# Designing a minibinder against a bacterial GDP-mannose pyrophosphatase

The binder covers a short loop and the neighbouring strands on the surface of a bacterial GDP-mannose pyrophosphatase, where nonpolar side chains lie beside acidic ones. It is a helical minibinder of 93 residues. All structures here are computed, and outcomes reflect how the modelled interfaces are rated, with nothing measured.

Target sequence: MQPEDNPWKTLSRDTVYTNPWMSVREDKVVRPDGEEGVYGVVETRIATGVVALTPLNEVVLVGQYRYTMDEYSWEIVEGGADPGEEPLIAAKRELQEEVGLVAADWQSLGGEIHLSNCISSEIGFLYVARGLSETEASPDGTEVLQVKTVPLVEALRMVHDGEIKDAMSIMGLMRVEQWLKIQP

Starting binder: SALSAAERAEISAYVRRRLSRMRARARRHRRRRNRPRDRARMIRYYASLGLSVLEFLREASGGDPDDREFYEELLALIDQAMQDFLAEDARAQ

Co-folded model of the target and the binder:
Amino acid sequence: MQPEDNPWKTLSRDTVYTNPWMSVREDKVVRPDGEEGVYGVVETRIATGVVALTPLNEVVLVGQYRYTMDEYSWEIVEGGADPGEEPLIAAKRELQEEVGLVAADWQSLGGEIHLSNCISSEIGFLYVARGLSETEASPDGTEVLQVKTVPLVEALRMVHDGEIKDAMSIMGLMRVEQWLKIQP
Amino acid sequence: SALSAAERAEISAYVRRRLSRMRARARRHRRRRNRPRDRARMIRYYASLGLSVLEFLREASGGDPDDREFYEELLALIDQAMQDFLAEDARAQ
């Protein structure tokens, strides 16, 4: 067996919990040491994140209370893709719905991201969006979002000081900084 | 890298749109007489825009002198807009 070969055997897979946002799968497995065991896997929607840049390389940040972390969070524009929805389409939809923006130019910030690959199969995609124009935000009467625009250097300071803790936001902001340096 | 003419036009238009919106907001707040919190908020809006331009100027300081001059002119526009706001606010006292 080569080091890159899968040392696990899957014996069965069962969904043991589900709700509209996520599910938990319990797999019966043979472990790499040959022992039978279980592996729990959290499944979610595909995550998308958008670093929306103004002509002055300011970043649009969205503030909201995050139930899971029990604290307020400043983040890039984020959302989950609907079933069957392409990640870029979801990213465009979320930008319009949350902050009332459309963008003329879109580029990927790297490839597929694995957000906690020891417990979850969640994958994410990051984009940079430029050429911003205002449009009507969709009503989100159940969500109270704050929106602010800050210079990229300030957003990066917030990342490095630990004020921005969201992983998609951290990766998106750091990737866009590098992306700007290598633009022709 | 030096700014292209298209990039300068886009940045200039963006700054002017932001300033126009700030002037409109300042007029609405004066009509409603929400002065202490409104004044501080407006100063923060002007300062934030100025900081954004200043970051570009800092990055340009070792580069093309025309880029530095471009950003310095934008900072001057923002400063003048803030001074106009403060003068109008003082007369309304």
């Amino acid at each position: 067996m080569q080091p890159e070969d899968n040392p696990w055997k899957t014996l069965s897979r069962d969904t043991v919990y589900t709700n509209p946002w996520m599910s938990v799968r319990e797999d019966k497995v043979v472990r790499p040491d040959g022992e039978e065991g279980v592996y729990g896997v959290v499944e979610t929607r595909i995550a998308t994140g958008v670093v929306a840049l103004t002509p002055l390389n300011e970043v649009v940040l969205v503030g909201q209370y995050r139930y899971t972390m029990d604290e307020y969070s400043w983040e890039i524009v984020e959302g989950g893709a609907d079933p069957g929805e392409e990640p870029l389409i979801a990213a465009k939809r979320e930008l319009q719905e949350e902050v009332g923006l459309v963008a003329a130019d879109w580029q990927s910030l790297g490839g597929e991201i694995h957000l906690s690959n020891c417990i979850s199969s969640e994958i994410g995609f990051l984009y940079v969006a430029r050429g911003l124009s205002e449009t009507e935000a969709s009503p989100d009467g159940t969500e109270v979002l704050q929106v602010k625009t800050v210079p990229l250097v300030e957003a990066l300071r917030m990342v490095h000081d630990g004020e921005i803790k969201d992983a998609m936001s951290i990766m998106g902001l750091m990737r866009v900084e590098q992306w700007l340096k290598i633009q022709p | 890298s030096a700014l292209s003419a298209a990039e300068r036009a886009e940045i200039s238009a963006y700054v002017r749109r932001r300033l126009s919106r700030m002037r409109a907001r300042a007029r609405r707040h004066r009509r409603r007489r929400n002065r202490p919190r409104d004044r501080a908020r407006m100063i923060r809006y002007y300062a934030s825009l100025g900081l954004s331009v200043l970051e570009f100027l800092r990055e340009a300081s070792g580069g093309d002198p025309d880029d530095r001059e471009f950003y310095e002119e934008l900072l001057a526009l923002i400063d003048q807009a803030m001074q106009d706001f403060l003068a109008e606010d003082a007369r309304a006292q």

The binder's first two helices face the target, chiefly at its Pro55, Leu56 and Glu58. Each design is built on and compared with the best one so far, called the parent sequence. Mutations always refer to the binder.

## The target's Pro55–Leu56 loop

Q: In helix 2, the binder's Phe56 rests against the target's Leu56 and Asn57. What does F56N do?

A: The design comes out far ahead in the prediction and becomes the parent sequence. The new asparagine still touches the target's Leu56 and now hydrogen-bonds to its backbone. A compact amide probably suits this exposed backbone better than a ring that offers no polar partner.

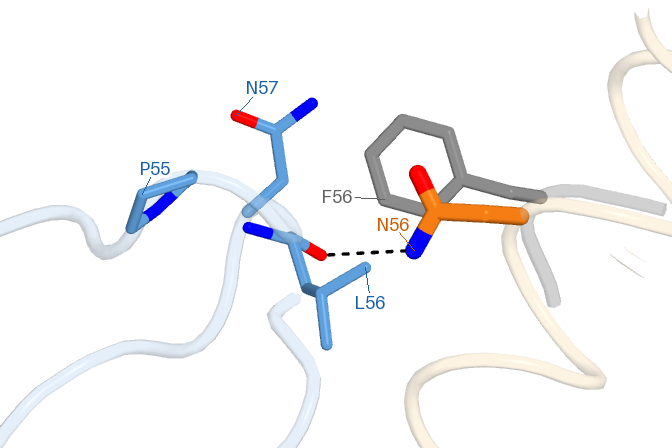
F56N beside the target's Pro55, Leu56 and Asn57, with the old side chain gray, the new one orange and target residues blue. These views use one predicted model apiece and draw its polar contacts as dashes; the text goes by what most predictions agree on, which may be fewer bonds.

Q: The binder's Glu10, in helix 1, lies against the target's Pro55. How does E10F fare?

A: It ranks lower. Phenylalanine also meets Pro55, but the binder's Tyr14 stops packing against the target's Glu58. The ring may disturb how the helix sits while gaining no new partner.

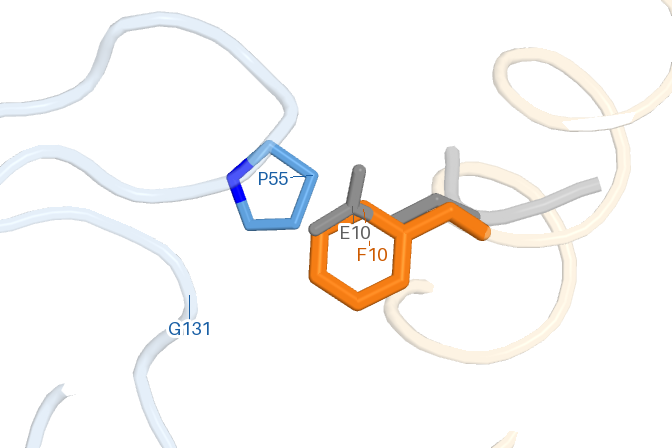
E10F with the target's Pro55 and Gly131.

Q: The binder's Ile11 touches the target's Pro55, its Ser52 touches Leu56 and hydrogen-bonds to Glu58, and its Asn56 bonds to the Leu56 backbone. What follows from I11R, S52V and N56D together?

A: The calculation strongly disfavors them. Arg11 reaches the target's Leu56 and bonds to the Pro55 backbone, but Val52 cannot hydrogen-bond to Glu58, and Asp56 only grazes Leu56. The binder's Tyr14 and Val53 also lose packing. The missing hydrogen bonds are plausible causes, though no mutation is tested alone.

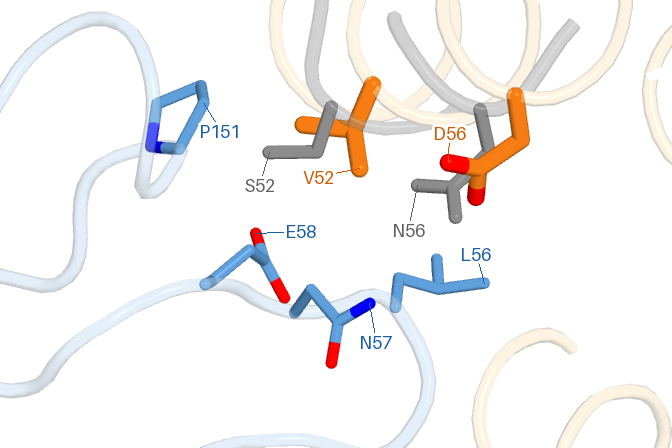
S52V and N56D with the target's Leu56, Asn57, Glu58 and Pro151.

Q: The binder's Ala26, farther along helix 1, has no lasting contact with the target. Does A26Y matter?

A: The ranking hardly moves, and the parent sequence stays. Tyrosine finds no partner either, presumably because the position is too distant.

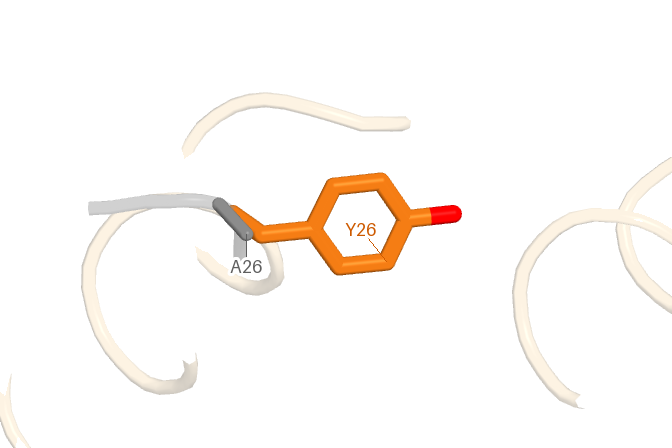
A26Y, with no target residue near enough to draw.

Q: On helix 1, Glu10 touches the target's Pro55 and Arg21 forms a salt bridge with its Glu134. The binder's Tyr14 spans the target's Thr54, Pro55, Leu56 and Glu58, hydrogen-bonding to the last. What about E10V, Y14E and R21Q?

A: This combination is predicted to impair binding. Val10 keeps Pro55 and the binder's Val15 picks up the target's Leu56, but Glu14 touches only Pro55 and Gln21 loses Glu134. Giving up the broad ring and the salt bridge, while adding an acid near Glu58, probably outweighs the new packing.

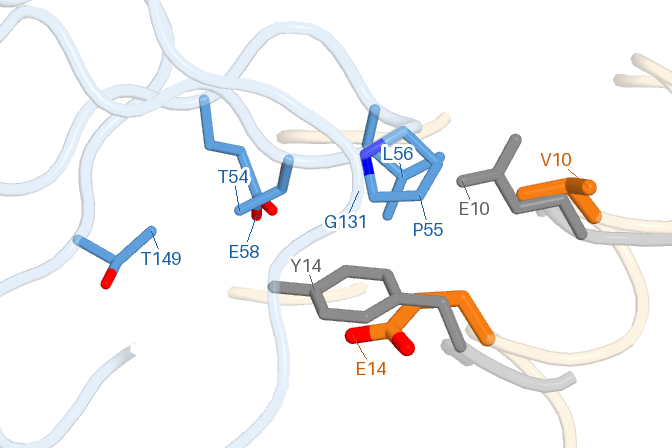
Y14E and E10V with target residues including Thr54, Pro55, Leu56 and Glu58.

## Helix 2 and the binder's outlying positions

Q: The binder's Glu55, in helix 2, leans on the target's Val153, while Ala47 in the same helix and Ile78 in helix 3 make no steady contact. How do A47R, E55L and I78V compare with the parent sequence?

A: They rank higher, and all three are carried forward. The binder's Leu55 covers the target's Pro151 as well as Val153, while Arg47 and Val78 stay off the target. Matching leucine to this nonpolar patch is the likeliest explanation, although the other mutations could contribute indirectly.

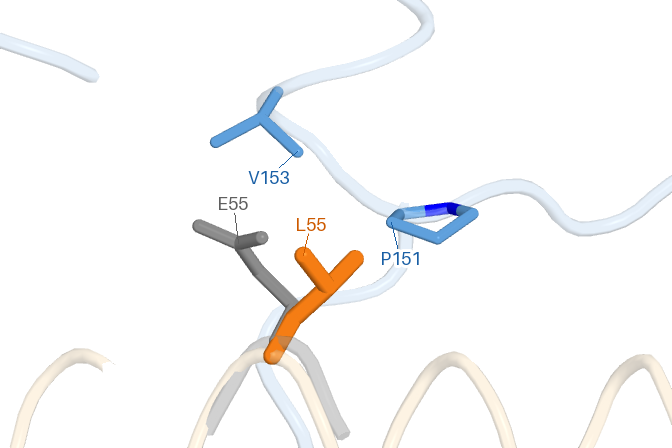
E55L with the target's Pro151 and Val153.

Q: Asp66, in the binder's helix 3, does not engage the target. What happens with D66E?

A: The prediction is essentially unchanged, so the mutation is not kept. Glutamate preserves the charge and likewise makes no steady contact.

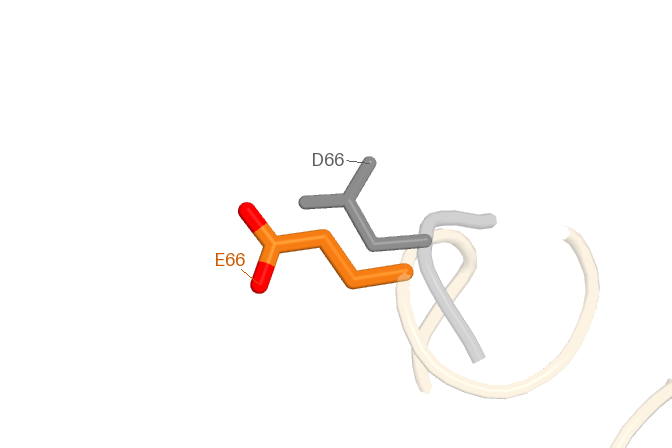
D66E, with no target residue within drawing range.

Q: The binder's Leu54 sits among the contact residues of helix 2 but has no steady target partner. What is the effect of L54A?

A: It ranks level with the parent sequence, which is retained. Alanine makes no contact either, so the extra bulk of leucine seems unnecessary for the modelled interface.

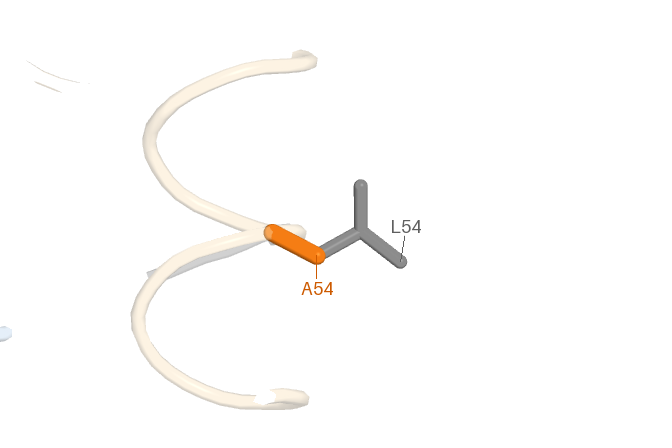
L54A, with no target residue close enough to show.

## Helix 1 and its neighbours

Q: The binder's Val15 only brushes the target's Leu56. How does V15Y do?

A: It falls far behind in the prediction. The binder can no longer be placed reliably, so its new contacts are unknown. There may be too little room for tyrosine here: a light contact need not mean spare space.

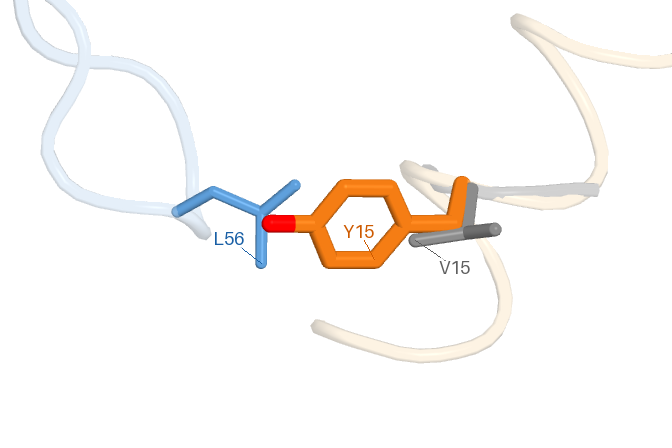
V15Y beside the target's Leu56, with the variant overlaid on the parent's pose.

Q: The binder's Ile11 meets the target's Pro55, its Tyr14 spans the loop and bonds to Glu58, and its Arg21 pairs with Glu134. What comes of I11P, Y14W and R21L?

A: The design ranks much lower, with no trustworthy binding geometry. Proline can break a helix, tryptophan is larger than tyrosine and lacks its hydroxyl, and leucine cannot form a salt bridge. Any of these could be responsible.

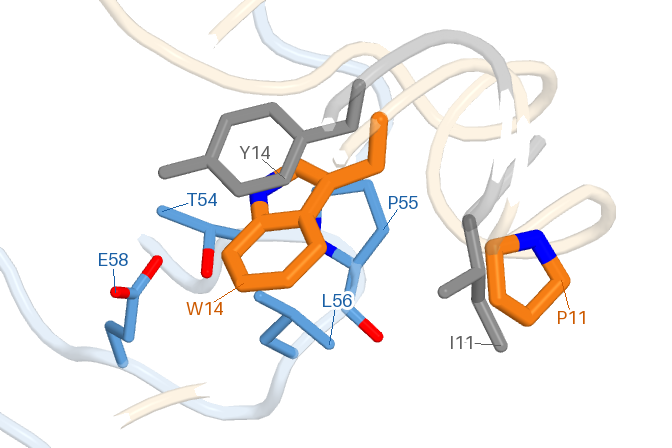
Y14W and I11P, superimposed on the parent's pose, with the target's Thr54, Pro55, Leu56 and Glu58.

Q: His29, in the binder's helix 1, makes no regular contact with the target. Does H29A change anything?

A: The calculation shows no real preference, and the parent sequence stands. Alanine also stays clear of the target, suggesting that this position lies outside the interface.

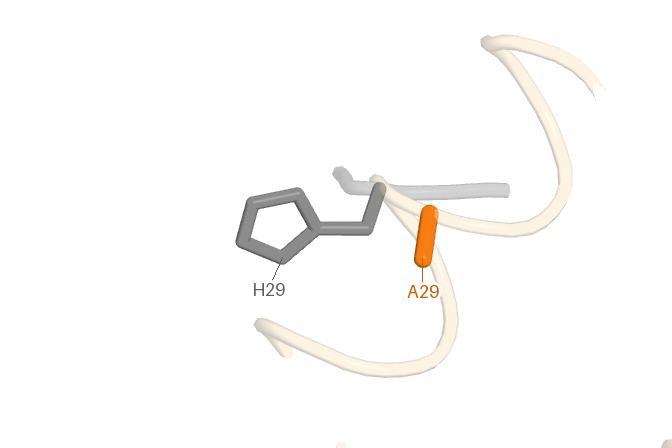
H29A, with no target residue nearby to draw.

Q: The binder's Ile11 touches the target's Pro55, its Tyr14 covers the loop and Glu58, and its Asn56 bonds to the Leu56 backbone. How do I11V, Y14R and N56H fare?

A: They are predicted to impair binding severely, and the model settles on no dependable arrangement. Arginine might in principle pair with the target's Glu58, but it lacks tyrosine's broad ring. That loss is one possible cause, inseparable here from the other mutations.

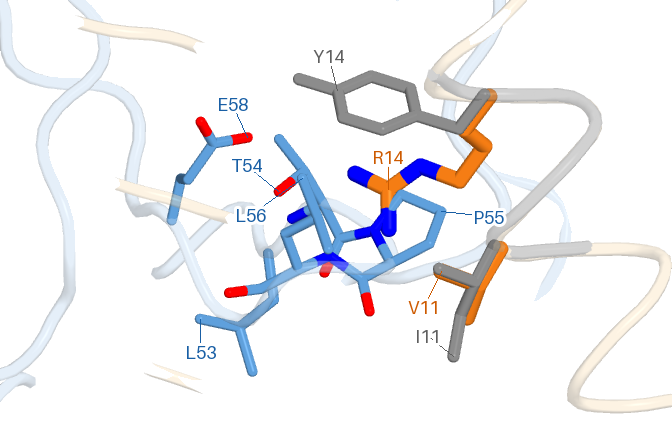
Y14R and I11V, laid over the parent's pose, with target residues including Pro55, Leu56 and Glu58.

Q: The binder's Met42, in helix 2, has no persistent target contact. What does M42V do?

A: It comes out about even and is not adopted. Valine makes no contact either, which probably explains the indifference.

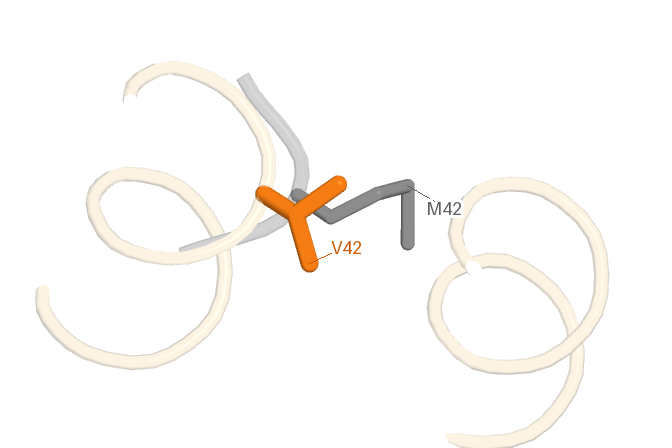
M42V, with no target residue close enough to include.

## Across the loop and the flanking strands

Q: The binder's Glu10 lies on the target's Pro55, while its Val53 and Asn56 touch the target's Leu56, the asparagine also bonding to the backbone. What results from E10S, V53M and N56H?

A: The design is heavily disfavored by the calculation. Yet Met53 and His56 both still touch the target's Leu56, histidine keeps the backbone bond, and the binder's Ile11 gains Leu56. Ser10 only skims Pro55, and the binder's Tyr14 loses its packing on Glu58. These shifts do not readily explain so large a drop, but the backbone bond alone is evidently not enough.

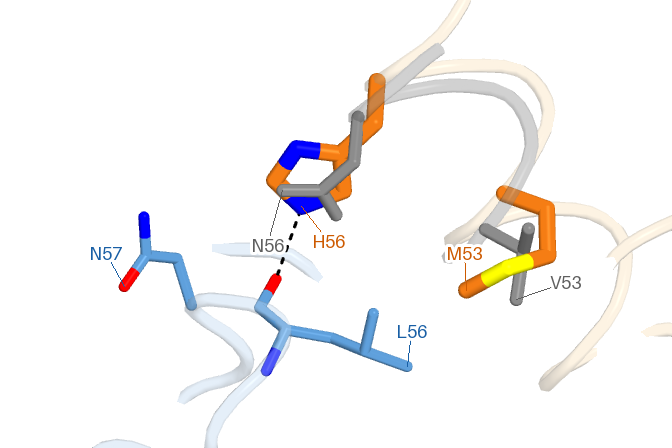
N56H and V53M with the target's Leu56 and Asn57.

Q: The binder's Arg21 pairs with the target's Glu134, its Leu55 covers Pro151 and Val153, and its Asn56 bonds to the Leu56 backbone. Where do R21Y, L55F and N56R rank?

A: Below the parent sequence. Phe55 keeps the same partners, and Arg56 touches the target's Leu56 and Asn57 while bonding to the Pro55 backbone instead. Tyr21 has no steady contact. The lost salt bridge may be the cost, as may the larger side chains on helix 2.

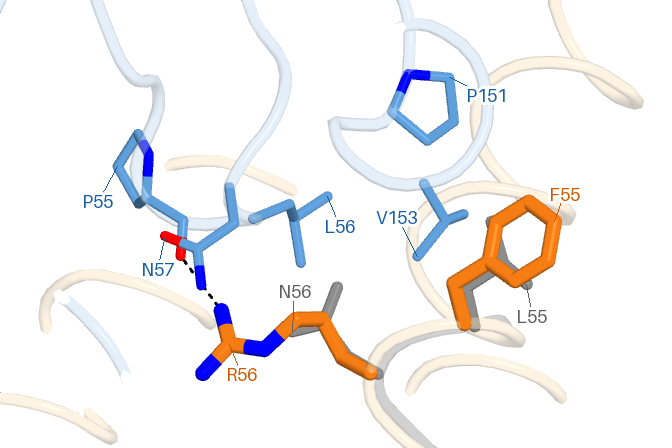
N56R and L55F with the target's Pro55, Leu56, Asn57, Pro151 and Val153.

Q: Arg18, in the binder's helix 1, forms a salt bridge with the target's Glu58. What is predicted for R18E?

A: It comes out behind. Glu18 makes no steady contact, and because this is the only mutation, replacing an attractive charge pair with like charges is the probable reason.

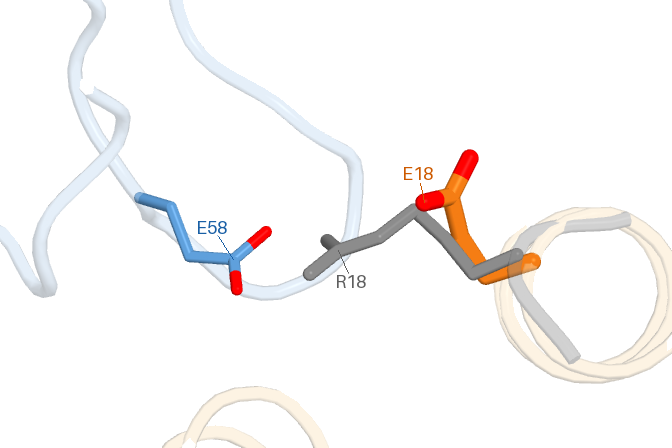
R18E with the target's Glu58.

Q: The binder's Leu55 covers the target's Pro151 and Val153, its Asn56 bonds to the Leu56 backbone, and its Asp66 is off the interface. How do L55E, N56L and D66E perform?

A: The calculation disfavors this design. Glu55 keeps only Val153, and the new leucine touches the target's Leu56 without a hydrogen bond. The binder's Val15 gains packing on that same residue, while its Tyr14 loses packing on Glu58. Since D66E made little difference alone, the helix 2 mutations are the likelier causes.

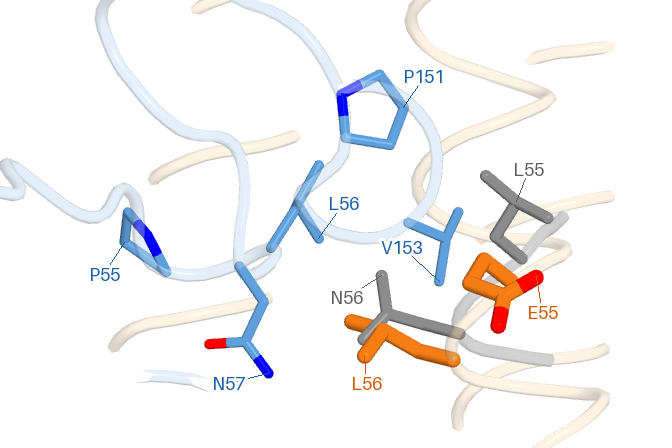
N56L and L55E with the target's Pro55, Leu56, Asn57, Pro151 and Val153.

Q: The binder's Ile11 touches the target's Pro55, its Leu51 just reaches Pro151, and its Val53 rests on Leu56. What do I11M, L51F and V53I bring?

A: A lower ranking. Met11 adds the target's Leu56, Phe51 sits more fully on Pro151, and Ile53 keeps Leu56. The contacts do not explain the result, and more packing need not improve the prediction.

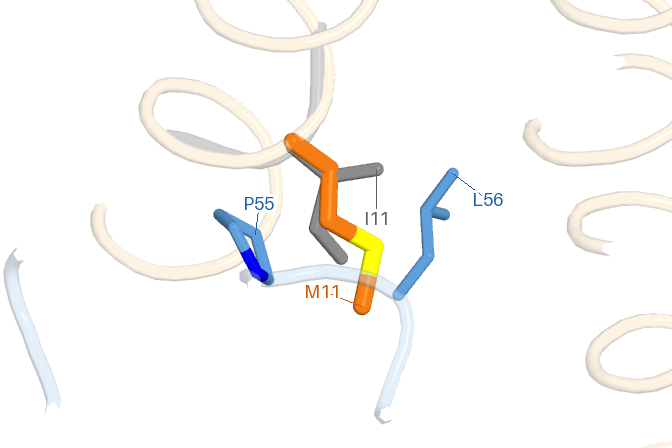
I11M with the target's Pro55 and Leu56.

## What this surface wants from a binder

The best design carries F56N, A47R, E55L and I78V. It ranks far above the starting binder, and its interface is predicted with confidence.

Final binder: SALSAAERAEISAYVRRRLSRMRARARRHRRRRNRPRDRARMIRYYRSLGLSVLLNLREASGGDPDDREFYEELLALVDQAMQDFLAEDARAQ

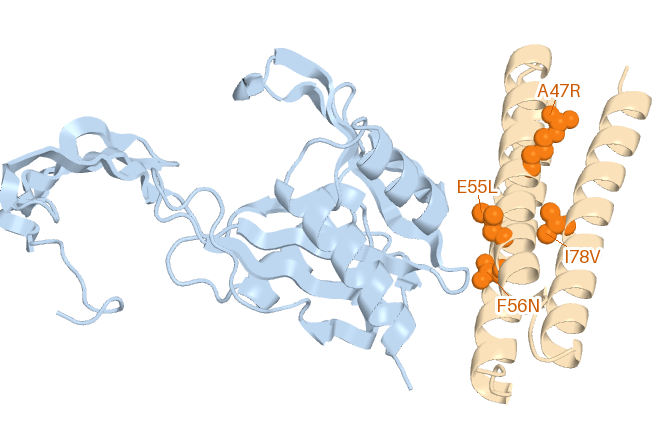
The final complex, with the target pale blue, the binder pale orange and side chains that differ from the start as orange spheres.

The predictions favor a compact hydrogen-bonding side chain at binder position 56, where asparagine meets the target's Leu56 backbone, and arginine at 18, opposite Glu58. Single mutations support both choices. Evidence from combined mutations points to leucine at 55 for the target's Pro151 and Val153, tyrosine at 14 across the loop, serine at 52 for Glu58, and arginine at 21 for Glu134. The binder's Glu10, Ile11 and Val53 complete the packing around the target's Pro55 and Leu56.

The calculations argue against aromatic bulk at binder positions 10 and 15, a negative charge at 18, and combinations that replace Tyr14 or Asn56. The substitutions tried at 26, 29, 42, 54 and 66 make little difference. Overall, the predictions favor moderately sized nonpolar groups against the target's prolines, leucine and valine, with polar partners for its backbone and glutamates.